The target is xyloglucan-specific endo-beta-1,4-glucanase 1 from Phytophthora nicotianae.

Target sequence: GEYCGQWDWAKSTQYTVYNNLWNKNAAASGSQCTGVDKISGSTIGWHTSYTWTGGAATEVKSYSNAALIFSPKQIKNIKTIPTKMKYSYSHSSGTFVADVSYDLFTSSTATGKNEYEIMIWLAAYGGAGPISSTGKAIATVTIGSNSFKLYKGPNGSTTVFSFVATKTITNFTADLQKFLTYLVNSQGLPSSQYLITLEAGTEPFVGTNAKMTVSSYSAAVN

Starting nanobody, numbered sequentially: EVQLVESGGGLVQPGGSLRLSCAASGFTISDYVMSWVRQAPGKGLEWIGVILPEGTTYYNPSLKSLVTISRDNSKNTLYLQMNSLRAEDTATYYCARIGGKDLDSDDDDQTIWGQGTTVTVSS

Predicted structure:
Amino acid sequence: GEYCGQWDWAKSTQYTVYNNLWNKNAAASGSQCTGVDKISGSTIGWHTSYTWTGGAATEVKSYSNAALIFSPKQIKNIKTIPTKMKYSYSHSSGTFVADVSYDLFTSSTATGKNEYEIMIWLAAYGGAGPISSTGKAIATVTIGSNSFKLYKGPNGSTTVFSFVATKTITNFTADLQKFLTYLVNSQGLPSSQYLITLEAGTEPFVGTNAKMTVSSYSAAVN
Amino acid sequence: EVQLVESGGGLVQPGGSLRLSCAASGFTISDYVMSWVRQAPGKGLEWIGVILPEGTTYYNPSLKSLVTISRDNSKNTLYLQMNSLRAEDTATYYCARIGGKDLDSDDDDQTIWGQGTTVTVSS
Repeated sequence: GEYCGQWDWAKSTQYTVYNNLWNKNAAASGSQCTGVDKISGSTIGWHTSYTWTGGAATEVKSYSNAALIFSPKQIKNIKTIPTKMKYSYSHSSGTFVADVSYDLFTSSTATGKNEYEIMIWLAAYGGAGPISSTGKAIATVTIGSNSFKLYKGPNGSTTVFSFVATKTITNFTADLQKFLTYLVNSQGLPSSQYLITLEAGTEPFVGTNAKMTVSSYSAAVN
Repeated sequence: EVQLVESGGGLVQPGGSLRLSCAASGFTISDYVMSWVRQAPGKGLEWIGVILPEGTTYYNPSLKSLVTISRDNSKNTLYLQMNSLRAEDTATYYCARIGGKDLDSDDDDQTIWGQGTTVTVSS
């Protein structure tokens, strides 16, 4: 079934799927509901449907996501982070602003507060943009077969790195360790940081009768 | 059985700080989404923030600079640190275990509320 409460969730052995309407009050009106559609081994299908109208098109309203259940591990001790994500997105005509993104957090301890946030944007619809100190990309990086513009900026006490795909990706296969390794080698991310959170989902800013359907999602930290 | 007990409320002067505690029994707090919510006299419920099993926190943007949620898993206790308190922060403060669905079983968890602890900000 679907769940529509601000903090409602559904849990499986490997994933927790959150509605996560953390900033819903930034919209003049709207709602969002999330549901899990299938589980097959380590692969999950899920969806989120919403309308968010009013408020600023630059303000995220929610981050409905699938969060991987795993034990925190230092970046230097991670071998691979294999992931696949296949999704589609529909919406009614009119203004539509959203991203589809992975959201990873690291900390200097396995149970500590978030210190770095690493986002990987597969799509930036309607001019959605990431957190950036300067408004400009600090690098363009090829990882696997995809090109990303890298942005950096603070969010409170965390440092945010955002890799934004230069072309929309709706069928993504990658080893996310390559993103972390790039940051360690080139941007000062300490390899001693623990990866503590790995999530994938969508940040809607505005949209009417919008729906992201994730037909297949998997991730692991090896 | 499952129980949440808030404590630490009381009278505090404007500009002061206060730390609320929520002791949990009958379940492990790190397995659940845990939340703080408040209700000012004559008003509806206002959520303050949540902490997810993974440790990620989200806050009501209007309160973000004034509050911090933390937990001590060894004591099975949730905390709310409040700073720079104002008269408008006078309220009953509740902790909650947010209900959810276990897709591997037929059992769903209900949202569980504590009885609340009252904070009065007054000179």

All structures and outcomes here are computed predictions, not laboratory measurements.

The binder's Tyr58 touches target Trp7, Asn20 and Trp22, while Pro53 grazes target Tyr18 and Gly100 target Trp9. Would tyrosine in place of Pro53, serine in place of Tyr58 and tyrosine in place of Gly100 weaken or strengthen this nanobody's hold on the target? Neither, by prediction, so the start remains the incumbent, the best design so far. Both new tyrosines reach target Trp9, but Ser58 keeps only Trp7, so gains may offset losses.

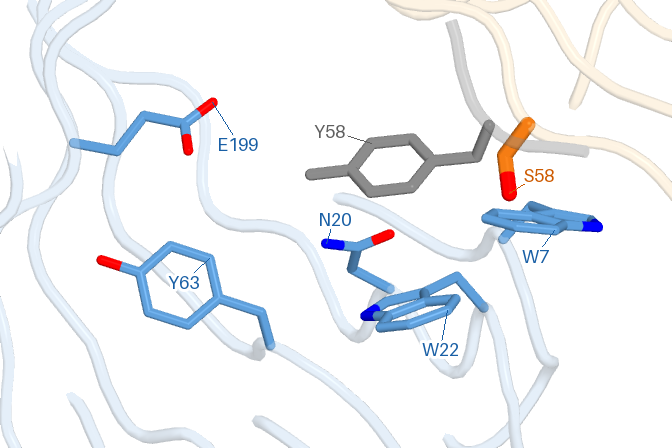
Serine (orange) in place of Tyr58 (gray), with target residues in blue, including Trp7, Asn20 and Trp22. These views use one predicted model apiece and draw its polar contacts as dashes; some don't hold up in repeat predictions, and the text doesn't count them.

In the binder's CDR3 loop, Lys101 rests on target Ala10 and pairs backbones with Trp9 and Lys11; binder Asp108 has no lasting contact. What do threonine in place of Lys101 and glutamate in place of Asp108 do to complex formation? It is predicted to be unaffected. Glu108 stays unengaged, and Thr101 keeps the backbone hydrogen bonds, which need no particular side chain.

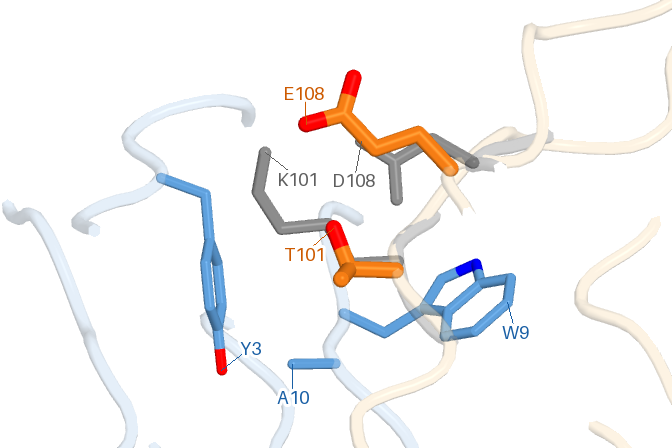
Threonine in place of Lys101 and glutamate in place of Asp108, with target Tyr3, Trp9 and Ala10.

Binder Leu103 lies against target Ala10, Lys11, Val36 and Ile39. With tryptophan in place of Leu103 and leucine in place of both Tyr58 and Lys101, is binding increased, decreased or unchanged? Predicted binding is about unchanged. Trp103 reaches target Lys38 and Leu101 target Tyr3, perhaps compensating as Leu58 loses target Asn20 and Trp22.

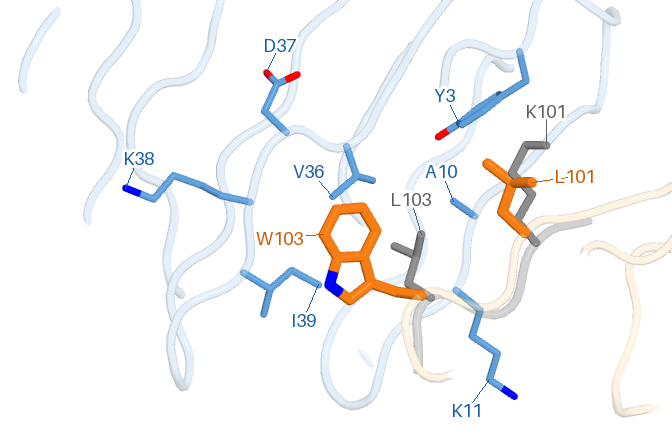
Tryptophan in place of Leu103 and leucine in place of Lys101, with target Tyr3, Val36 and Ile39.

Would threonine in place of Lys101, beside target Ala10, help or hurt on its own? It is expected to do neither. The same packing and backbone pairing persist, suggesting that lysine's charge contributes little.

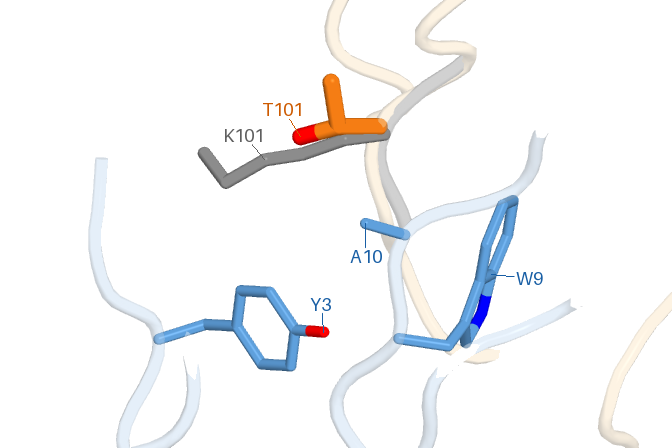
Threonine in place of Lys101, with target Tyr3, Trp9 and Ala10.

Val50, in the binder's CDR2, leans on target Trp7. How do methionine in place of Val50 and tryptophan in place of Lys101 affect complex formation? It is predicted to be strongly disfavored. Both positions keep their partners, but binder Tyr32 loses target Trp9 and other contacts shift. The added bulk may unseat the binder, though neither mutation can be blamed alone.

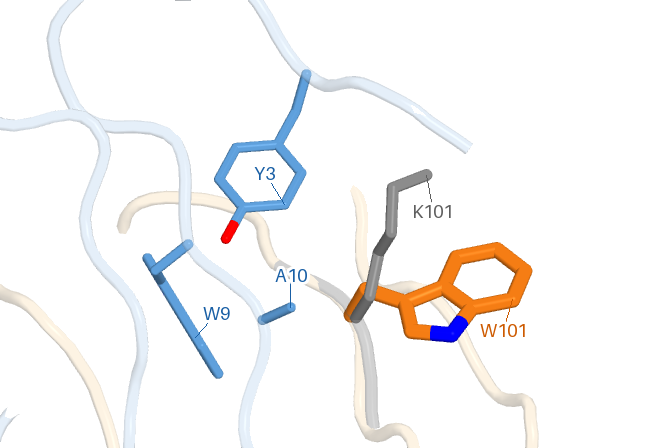
Tryptophan in place of Lys101, with target Tyr3, Trp9 and Ala10.

Binder Leu52 sits against target Tyr18. Does alanine in place of Leu52 raise binding, lower it or leave it alone? Modelled binding falls slightly. Ala52 hardly reaches that ring, probably because a methyl group covers too little of it.

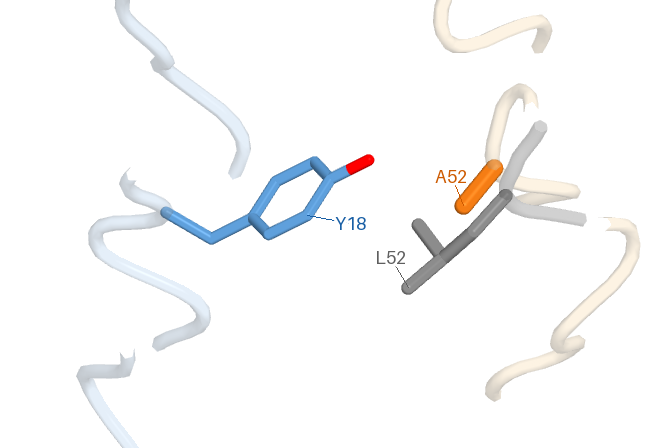
Alanine in place of Leu52, with target Tyr18.

Asp31, in the binder's CDR1, only brushes target Lys11. Would a design with glutamate in place of Asp31 hold the target more or less tightly? About the same, by prediction. Glu31 merely skims target Trp9 and Lys11, so the longer acid apparently finds no firm partner.

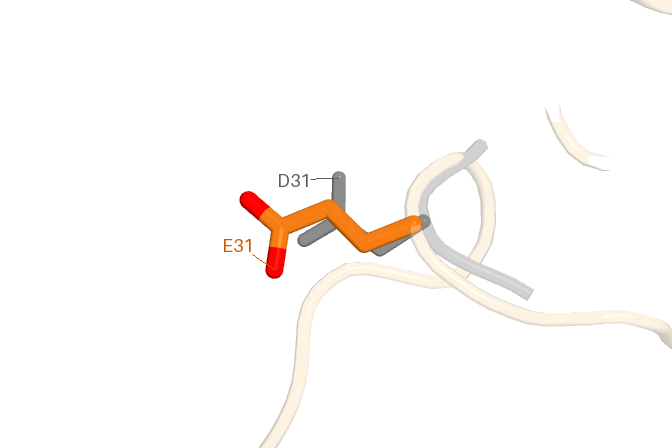
Glutamate in place of Asp31, with no target residue close enough to draw.

Binder Asp104 touches target Ser12 and hydrogen-bonds to Thr13, while binder Tyr58 bonds to target Asn20. What does lysine in place of both Tyr58 and Asp104 do to complex formation? Little change is predicted. Lys58 touches target Trp7 and Lys104 target Thr13, without those hydrogen bonds. Binder Glu54 no longer sits near target Glu199, and reduced repulsion may compensate.

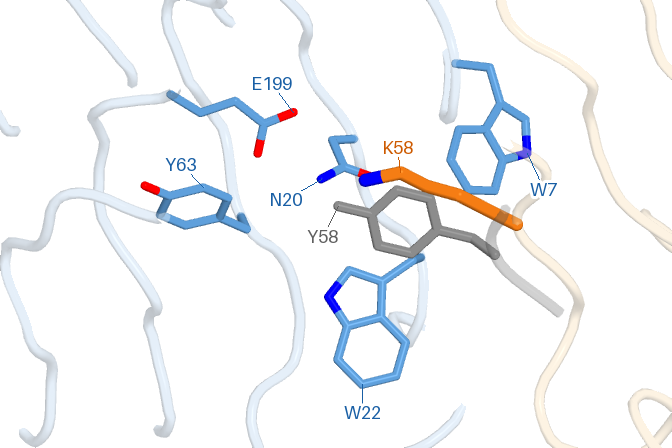
Lysine in place of Tyr58, with target Trp7, Asn20, Trp22 and Glu199.

Binder Pro53 grazes target Tyr18, and binder Thr56 grazes target Phe105, Asn114 and Thr197. With isoleucine in place of Pro53, proline in place of Thr56 and threonine in place of Lys101, is binding increased, decreased or unchanged? Predicted binding increases, and this design becomes the incumbent. Ile53 meets target Trp9 and makes a backbone hydrogen bond to Tyr18, plausibly using the amide hydrogen that proline lacks. Pro56 settles on target Thr197, and binder Glu54 leaves target Glu199 and bonds to Thr16. Since Thr101 alone is predicted to be neutral, the CDR2 pair probably matters more.

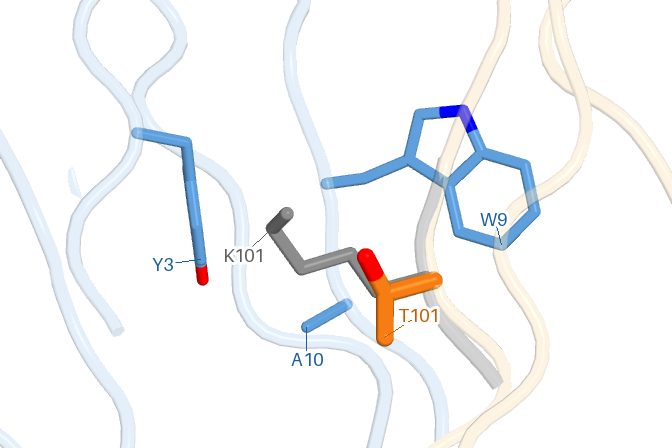
Threonine in place of Lys101, with target Tyr3, Trp9 and Ala10.

The incumbent's Val50 and Ile53 touch target Trp7 and Trp9 respectively, and its Asp102 skims target Lys11. Would phenylalanine in place of Val50, methionine in place of Ile53 and tryptophan in place of Asp102 help or hurt? Computed binding is worse. Met53 and Trp102 both contact target Trp9 and Lys11, but binder Glu54 returns toward target Glu199. Phe50 keeps target Trp7 while binder Ile98 loses it, suggesting crowding.

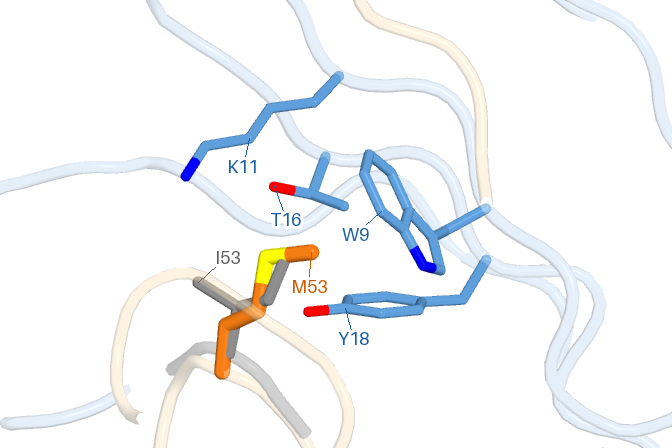
Methionine in place of Ile53, with target Trp9, Lys11, Thr16 and Tyr18.

Binder Leu52, Gly100 and Thr101 lie by target Tyr18, Trp9 and Ala10 respectively. How does the complex fare with tyrosine in place of Leu52, isoleucine in place of Gly100 and serine in place of Thr101? Its formation is predicted to be strongly disfavored. Tyr52 bonds to target Asn20 and Ile100 meets target Trp9 and Lys11, yet binder Tyr32 loses Trp9 and binder Ile53 its bond to Tyr18. Losing glycine's flexibility or accommodating the new hydroxyl may distort the loops.

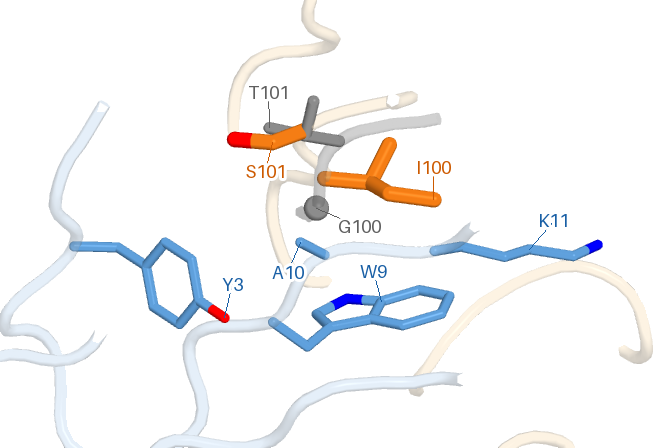
Serine in place of Thr101 and isoleucine in place of Gly100, with target Trp9, Ala10 and Lys11.

Binder Glu54 hydrogen-bonds to target Thr16 and Tyr18, and binder Asp104 to target Thr13. Do histidine in place of Glu54 and glutamine in place of Asp104 raise, lower or preserve binding? Modelled binding is roughly preserved. His54 touches target Ile69 and bonds to Tyr18 through its backbone, while Gln104 makes only glancing contact, so both acids seem replaceable.

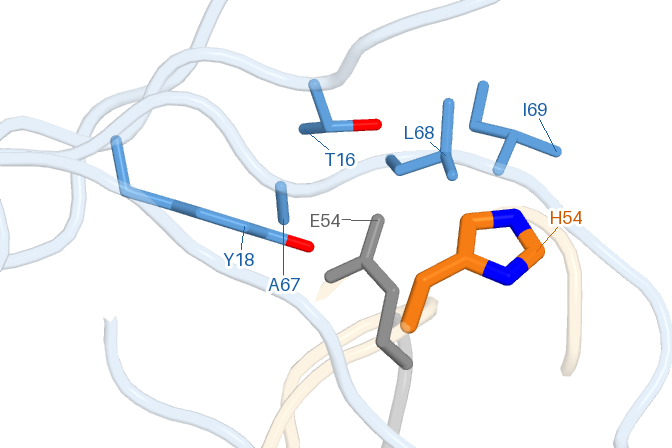
Histidine in place of Glu54, with target Thr16, Tyr18 and Ile69.

Binder Asp107 has no stable target partner. Would glutamate in place of Asp107 loosen or tighten the nanobody's grip? Neither is predicted, presumably because Glu107 also stays off the interface.

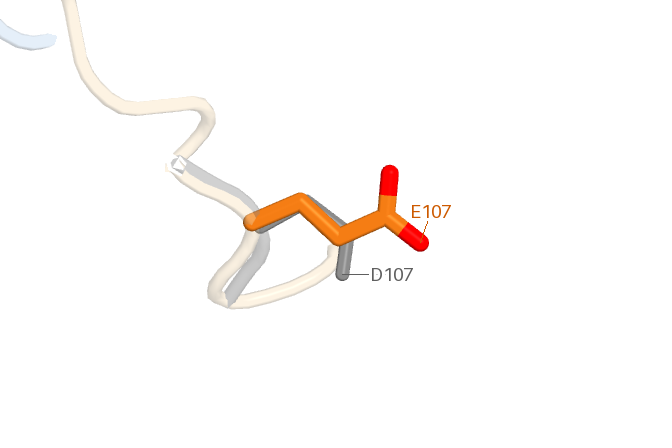
Glutamate in place of Asp107, with no target residue close enough to draw.

Binder Tyr32, Val50 and Asp104 contact target Trp9, Trp7 and Thr13 respectively. What do phenylalanine in place of Tyr32, glutamine in place of Val50 and serine in place of Asp104 do to complex formation? It is predicted to be disfavored. Phe32 and Gln50 keep their partners, but Ser104 loses its hydrogen bonds, and binder Tyr58 and Ile98 slip off target Trp7. A longer, polar residue at 50 may disturb that hydrophobic cluster.

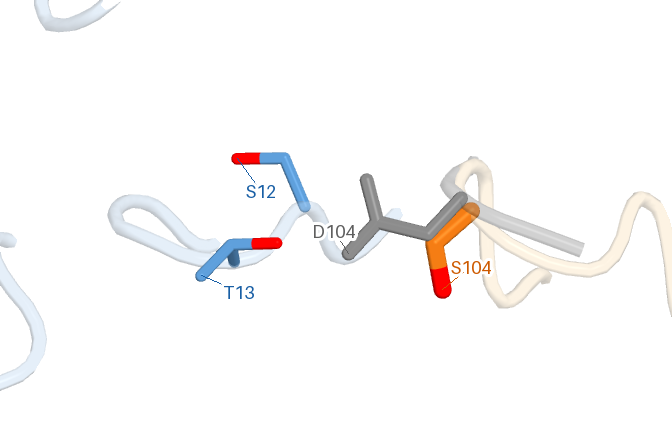
Serine in place of Asp104, with target Ser12 and Thr13.

Binder Thr111 makes no lasting target contact. With aspartate in place of Thr111, is binding increased, decreased or unchanged? Essentially unchanged, by prediction, probably because the new charge finds no partner either.

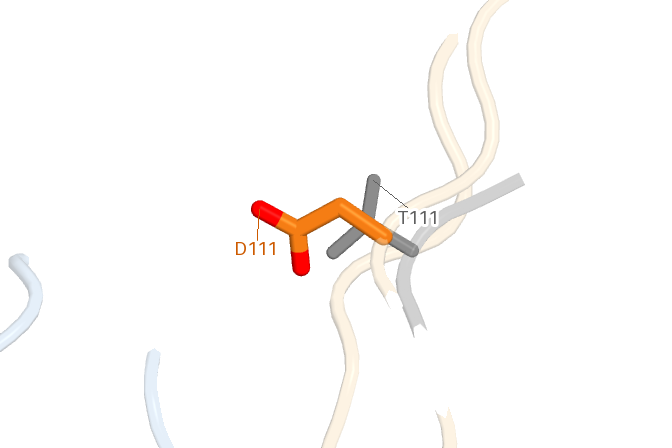
Aspartate in place of Thr111, with no target residue close enough to draw.

Binder Pro56 rests on target Thr197, while binder Asp109 is unengaged. Would isoleucine in place of Pro56 and serine in place of Asp109 help or hurt? Predicted binding is slightly better, and both mutations enter the incumbent. Ile56 spans target Phe105 and Thr197, whereas Ser109 just brushes target Trp9. Added hydrophobic contact is a plausible cause, though neither mutation is tested alone.

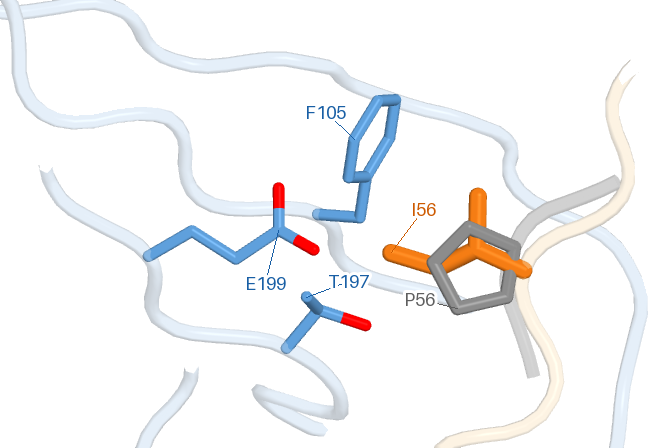
Isoleucine in place of Pro56, with target Phe105, Thr197 and Glu199.

Binder Leu52 and Ile53 engage target Tyr18, and binder Thr101 touches target Ala10. How do phenylalanine in place of Leu52, proline in place of Ile53 and valine in place of Thr101 affect complex formation? It is predicted to be about unaffected. Val101 keeps the backbone pairing and Phe52 adds target Trp7, but Pro53 gives up target Trp9 and the bond to Tyr18, possibly canceling a gain.

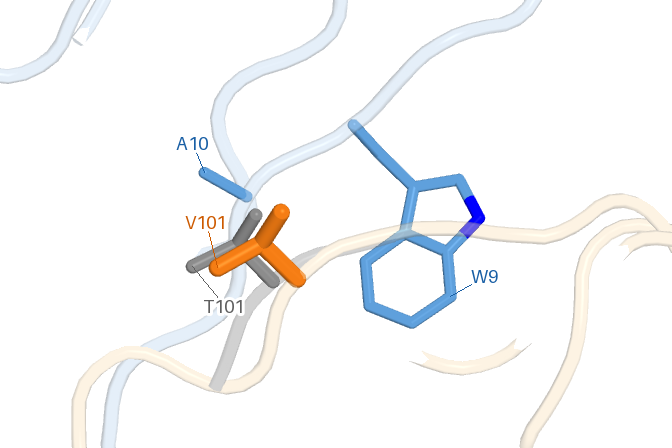
Valine in place of Thr101, with target Trp9 and Ala10.

Does phenylalanine in place of Leu52, against target Tyr18, raise, lower or preserve binding by itself? Computed binding rises, making this the incumbent. Phe52 contacts target Trp7, Tyr18 and Asn20, and its broad ring probably fills this aromatic patch better than leucine does.

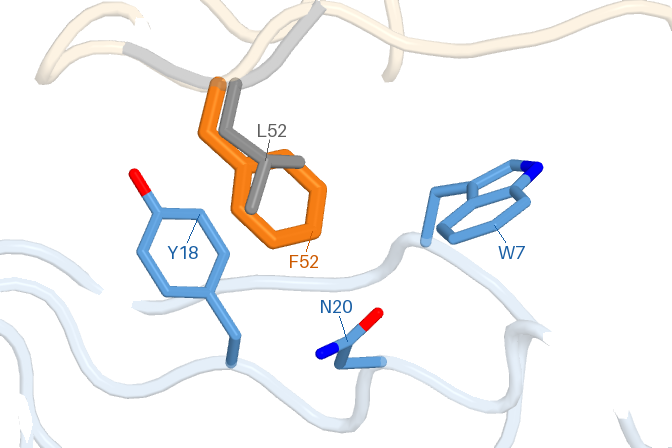
Phenylalanine in place of Leu52, with target Trp7, Tyr18 and Asn20.

Binder Asp102 scarcely reaches target Lys11. Would tryptophan in place of Asp102 give a weaker binder or a stronger one? Neither, by prediction, so the incumbent stays. Trp102 lies against target Trp9 and Lys11 while binder Pro61 loses target Trp22, perhaps an even trade.

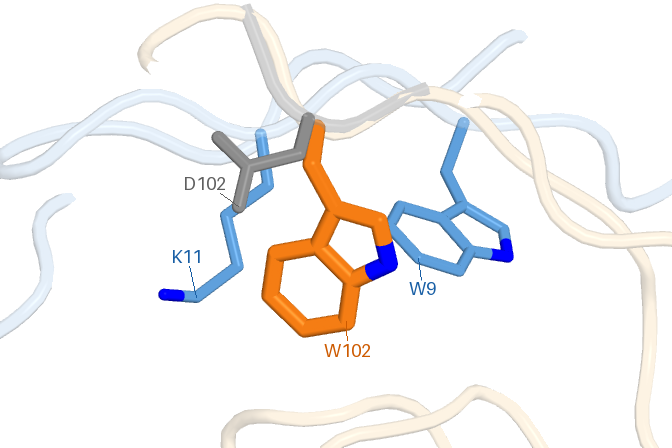
Tryptophan in place of Asp102, with target Trp9 and Lys11.

The best design carries Phe52, Ile53, Ile56, Thr101 and Ser109. Its interface is confidently modelled, and it is predicted to bind far better than the start.

Final sequence: EVQLVESGGGLVQPGGSLRLSCAASGFTISDYVMSWVRQAPGKGLEWIGVIFIEGITYYNPSLKSLVTISRDNSKNTLYLQMNSLRAEDTATYYCARIGGTDLDSDDDSQTIWGQGTTVTVSS

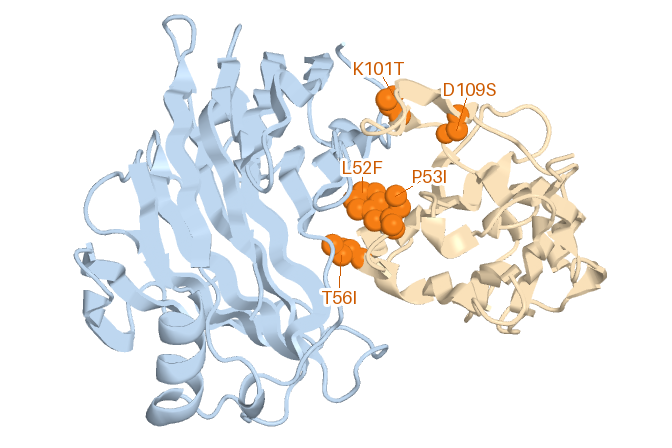
The final complex, with the target pale blue, the binder pale orange and the mutated side chains as orange spheres.

The predictions favor a binder that covers target Trp7, Trp9 and Tyr18 with well-fitted hydrophobic side chains. On the binder, that means phenylalanine at 52 and a residue such as isoleucine at 53 with a free backbone amide, supported by Tyr32, Val33, Tyr58 and Ile98. Isoleucine at 56 may help, though its packing is not evident in the final complex. CDR3 pairs its backbone with target Trp9 and Lys11, accepting varied side chains at 101 and a large hydrophobic one at 103.

The predictions also favor keeping the binder's compact Val50, since every design replacing it fares worse, albeit always alongside other mutations. They argue against shrinking position 52, and against combining Tyr52, Ile100 and Ser101. Mutations that stay off the interface change little, and new contacts seem to offer no gain when they displace existing ones on the target's aromatic rings.